Side-chain changes in a minibinder against a bacterial DUF3291 protein

The target is a bacterial DUF3291 domain-containing protein.

Target sequence: MPLAQLNISRMLAPDINHPIMADFVAQLDTINQLAEQSDGFIWRLTGDGNDATSLRPFDDERIIVNMSVWASVEQLQAFVFKSNHTAVMKDRRKWFEKPEQIMTVLWWIPTGHVPTVDEAKERLNQLNTNGPGPFAFTFRDVWPEPVETNFM

Starting binder sequence: SLFQEIMLKIYPVLLKLQKEHNKKVTFKQVRKAARRLAKKLGFKGKAMKTFKEALELFEDLLVQNDGPEADQ

All structures and binding effects described here are computed predictions rather than measurements.

The first design makes the change L8D in the binder's first helix, and predicted binding is essentially unchanged. Leucine rests against target K82, whereas aspartate only grazes target S83. The binder shifts, losing some contacts and gaining others that may compensate. The starting design remains the parent, the best so far, on which each change is made.

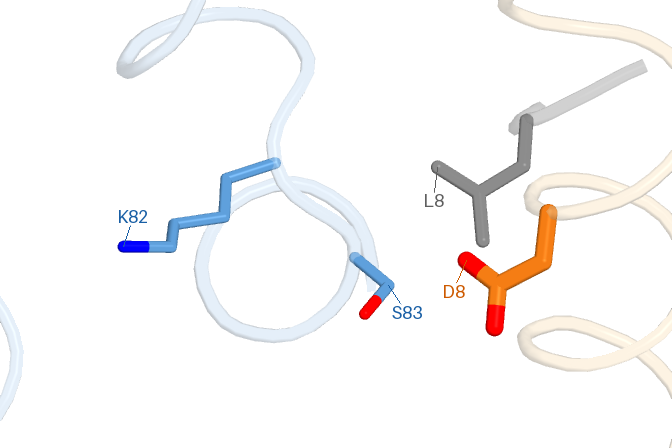
L8D near target K82 and S83, with the old side chain gray, the new one orange and target residues blue. These views use one predicted model apiece and draw its polar contacts as dashes; a bond that most other predictions lack is treated as absent in the text.

With Q4K, also in the first helix, predicted binding is weaker. Lysine retains the glutamine's hydrogen bond to target N84 and adds contact with target S83, so the contacts do not explain the decline. The parent keeps Q4.

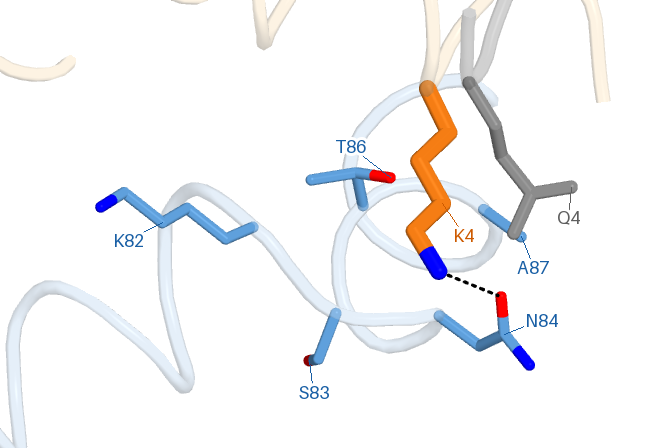
Q4K beside target K82, S83, N84, T86 and A87.

L14M leaves predicted binding about the same. This first-helix leucine has no consistent partner on the target, while methionine reaches target F81 in a shifted pose. The added contact brings no clear benefit, and the change is not kept.

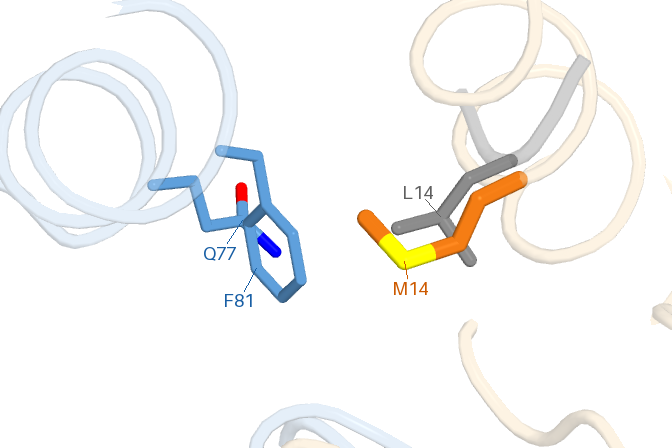
L14M with target Q77 and F81.

Farther along that helix, Q18E is predicted to destabilize the complex and is dropped. Glutamine hydrogen-bonds to the backbone of target F139, but the variant cannot be placed reliably. Glutamate may fit poorly because it adds a charge and cannot donate a hydrogen bond.

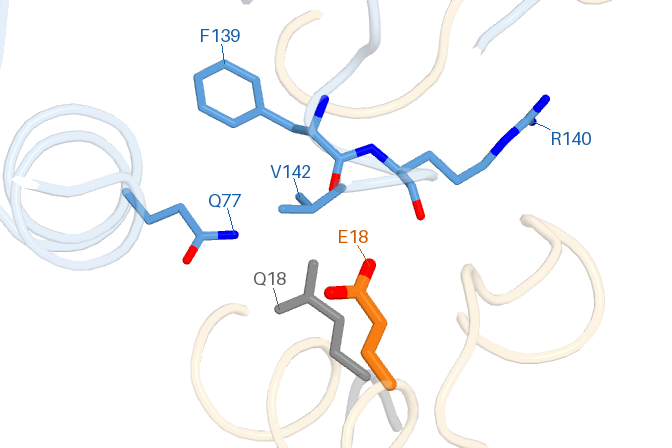
Q18E laid onto the parent's pose, near target Q77, F139, R140 and V142.

The modelled interface deteriorates with L57S, in the binder's third helix. Leucine lies against target M89 and R92, and with serine the binding arrangement becomes uncertain. A small polar group probably cannot cover the methionine and the hydrocarbon stem of the arginine, so leucine stays.

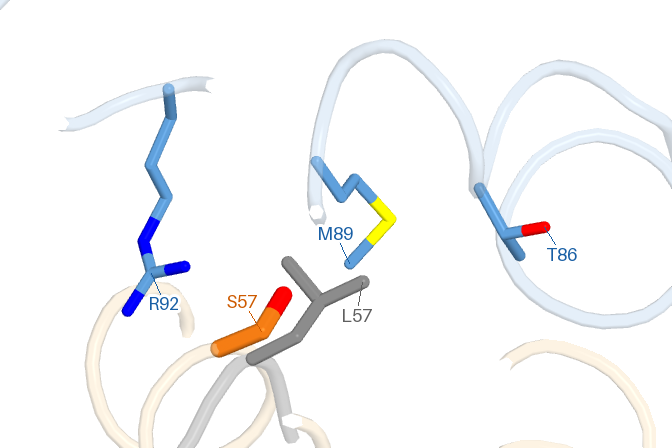
L57S facing target T86, M89 and R92.

The next design pairs L8M with L14A, and predicted binding is greatly reduced. Binder L8 touches target K82 and binder L14 has no regular target contact; the variant gives no dependable pose and is discarded. Since L8D and L14M are each tolerated, lost bulk at position 14 is a plausible cause, although neither of the present changes is tested alone.

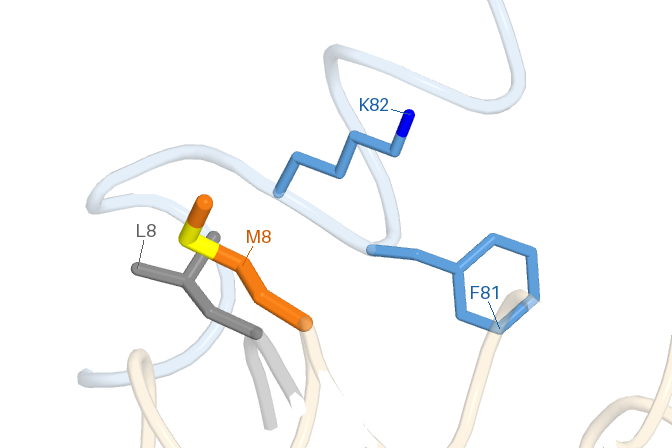
L8M beside target F81 and K82.

Together, L62Y and Q64E in the third helix weaken predicted binding. In the parent, L62 leans on target F139 and R140, while Q64 contacts target I102 and P132 and hydrogen-bonds to target T138, R140 and D141. The variant's placement is unclear. Tyrosine might crowd this loop, or glutamate might repel target D141. Neither change is kept.

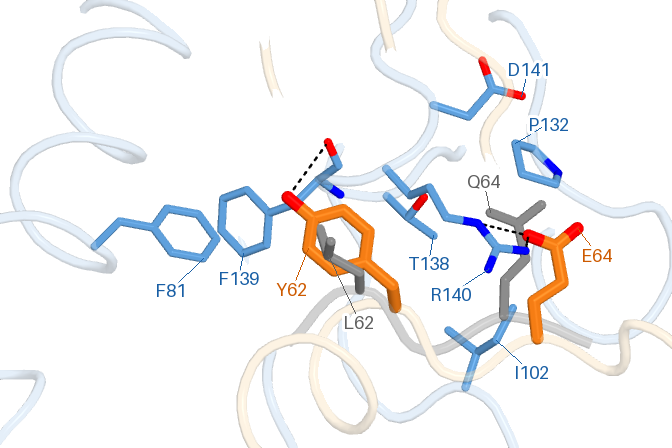
L62Y and Q64E among target F81, I102, P132 and T138 through D141.

With Q4V and D66F, the modelled interface improves. Position 4 trades its hydrogen bond to target N84 for nonpolar contact with target A87. Position 66, in the third helix, gives up a salt bridge to target R140; the new ring nestles against target F81, F139 and R140, and a backbone hydrogen bond links the residue to that arginine. The pose shifts, moving binder L62 from the target loop onto F81 and binder V63 onto target P99, while binder Q18 loses its bond to target F139. Burial of the ring among aromatic neighbors could explain the gain, but the two changes cannot be separated. This design becomes the parent.

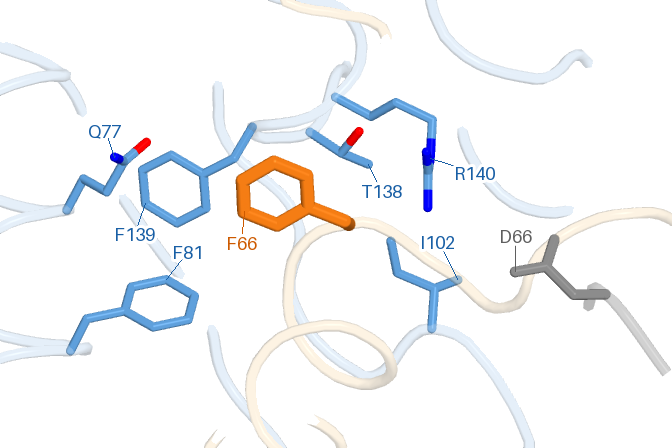
D66F with the old binder laid onto the new pose, amid target residues including F81, F139 and R140.

D60M, in the third helix, sharply reduces predicted binding. Aspartate forms salt bridges with target R92 and R93 and touches target P99, whereas the methionine design finds no convincing pose. The paired arginines appear to need a negative partner, and D60 stays.

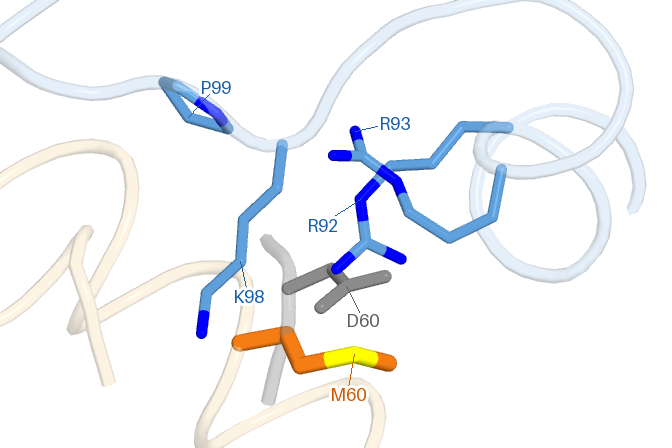
D60M with target R92, R93, K98 and P99.

Combining L8D and L57N is predicted to destabilize the complex severely. The parent's L8 meets target K82 and its L57 covers target T86, M89 and R92; the variant's contacts cannot be assigned. L8D alone is neutral in the earlier parent, where L57S is harmful, so a polar residue at 57 is the likelier cause. Both changes are dropped.

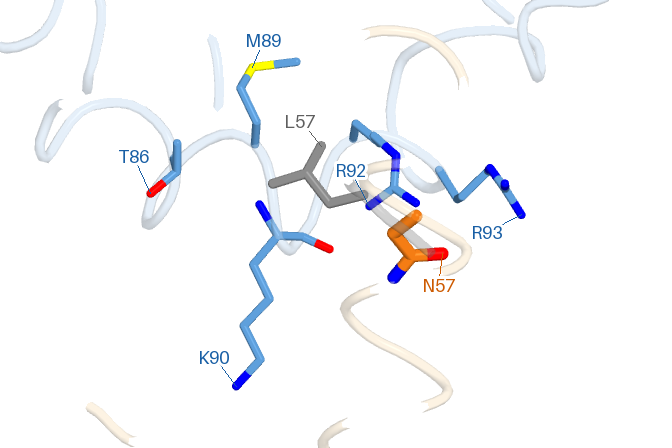
L57N laid onto the parent's pose, near target T86, M89, K90, R92 and R93.

Predicted binding is much weaker with L62H and V63I, neighbors in the third helix. Histidine loses the leucine's hold on target F81, and isoleucine keeps the valine's contacts with target P99 and E100 but not Q101. Binder Y11 also leaves target Q77 and A78, and binder L14 leaves target F81, suggesting that the disturbance spreads to the first helix. The parent stands.

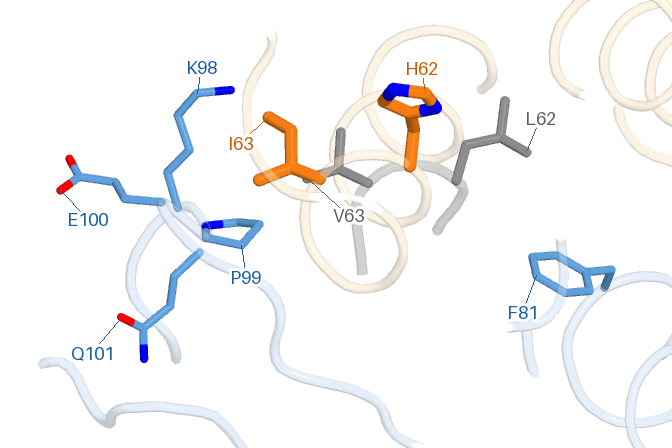
L62H and V63I with target F81 and K98 through Q101.

The modelled interface deteriorates greatly with E56K and E69W. Binder E56, in the third helix, has a backbone hydrogen bond with target R92, and binder E69, in a loop, just brushes target R140. No trustworthy pose emerges for the pair, which is set aside. Lysine may be repelled by the nearby arginine, or tryptophan may be too bulky.

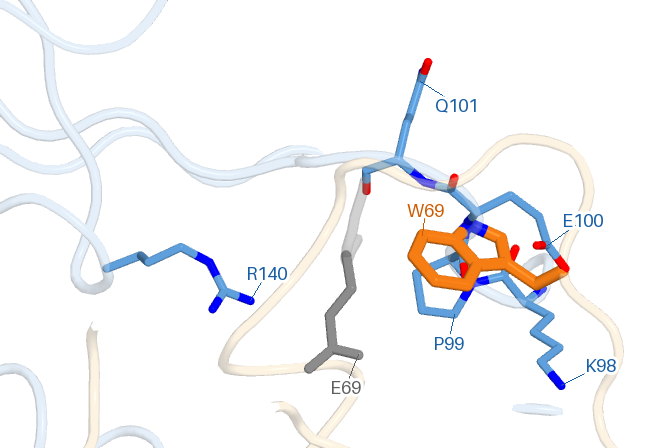
E69W laid onto the parent's pose, with target K98 through Q101 and R140.

F3E with V25N makes predicted binding far weaker and is not carried forward. In the parent, F3 in the first helix sits against target T86 and K90, and loop residue V25 has a backbone hydrogen bond with target R140. The variant has no well-defined placement. Losing the ring's packing could be responsible, as could an altered binder loop.

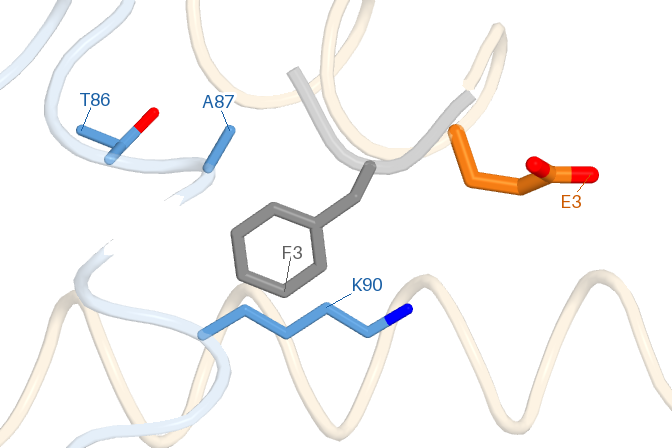
F3E laid onto the parent's pose, beside target T86, A87 and K90.

F3D alone also greatly reduces predicted binding. With a short acid replacing the ring that covers target T86 and K90, the pose is again unresolved. Both acidic replacements are consistent with a need for nonpolar bulk here, and F3 stays.

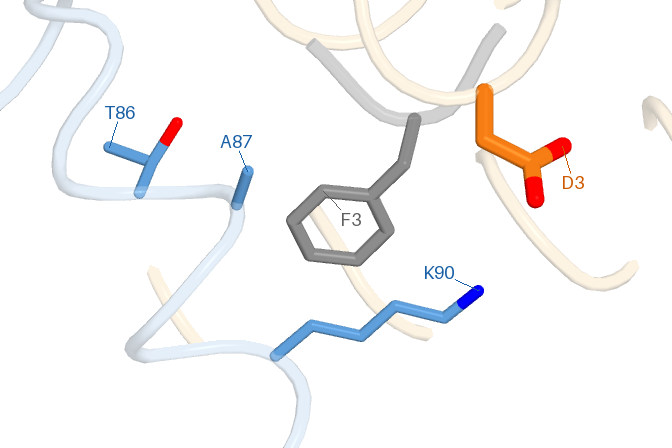
F3D laid onto the parent's pose, beside target T86, A87 and K90.

V63I by itself leaves predicted binding effectively unchanged and is not adopted. Both branched side chains lie along target P99, E100 and Q101. This tolerance points to L62H as the main problem in the earlier pair.

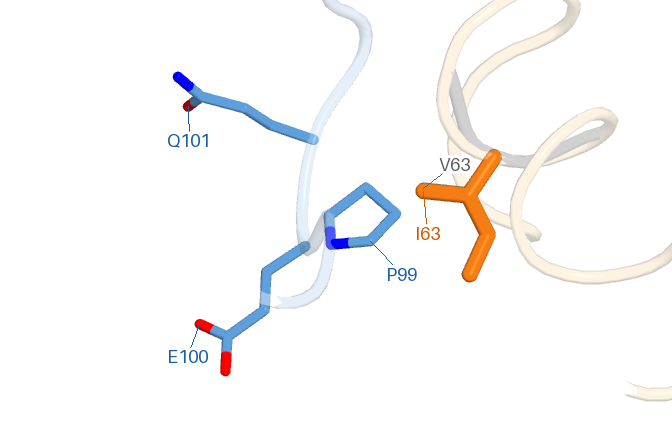
V63I against target P99, E100 and Q101.

K23G, in a binder loop, is predicted to stabilize the complex. Lysine and glycine each only skim target R140, so the contacts offer no explanation. Removing a positive charge near the arginine, or letting the loop bend more freely, might help. This design is the new parent.

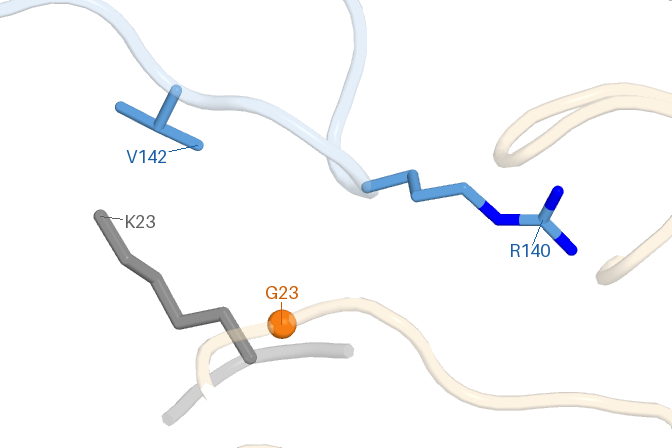
K23G near target R140 and V142.

With E59R in the third helix, predicted binding is stronger, and the change is kept. Glutamate has no lasting target contact, while arginine comes near target R93 and K98, whose like charges should repel it. Binder D60 also loses a salt bridge to target K98, although binder E69 settles against target R140. These contacts do not readily account for the gain.

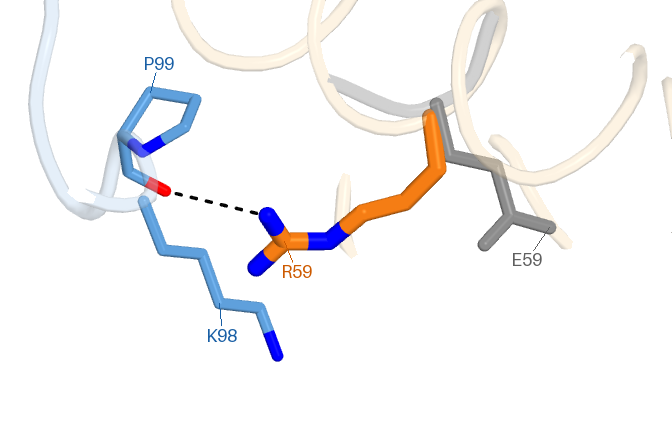
E59R near target K98 and P99.

The best design overall carries Q4V, K23G, E59R and D66F, and its predicted binding is much stronger than that of the starting design.

Final binder sequence: SLFVEIMLKIYPVLLKLQKEHNGKVTFKQVRKAARRLAKKLGFKGKAMKTFKEALELFRDLLVQNFGPEADQ

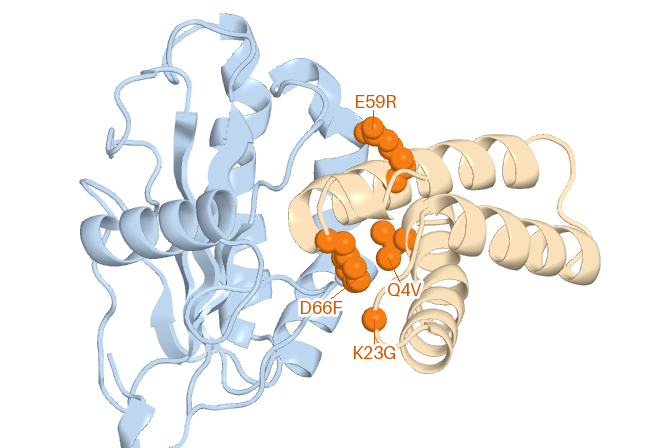
The final complex, with the target pale blue, the binder pale orange and side chains that differ from the start as orange spheres.

The predictions favor a binder that covers two patches with nonpolar side chains. Around target F81 and F139, binder Y11, L14, F58, L61, L62 and F66 supply aromatic rings and leucines. Along the target helix from T86 to R92, binder F3, V4, M7 and L57 do similar work, though V4 and F66 are supported only as a pair. Beside these patches, the predictions favor an acid at binder position 60, facing target R92 and R93. Binder Q18 hydrogen-bonds to target Q77 in the final model, and binder Q64 and N65 make backbone hydrogen bonds with the target. Valine or isoleucine suits binder position 63, while glycine at 23 and arginine at 59 are preferred for reasons that remain uncertain.

The predictions argue against acids at binder positions 3 and 18, small polar residues at 57, methionine in place of the acid at 60 and, probably, histidine at 62. They also disfavor L8M with L14A, L62Y with Q64E, and E56K with E69W, without showing which member of each pair is responsible.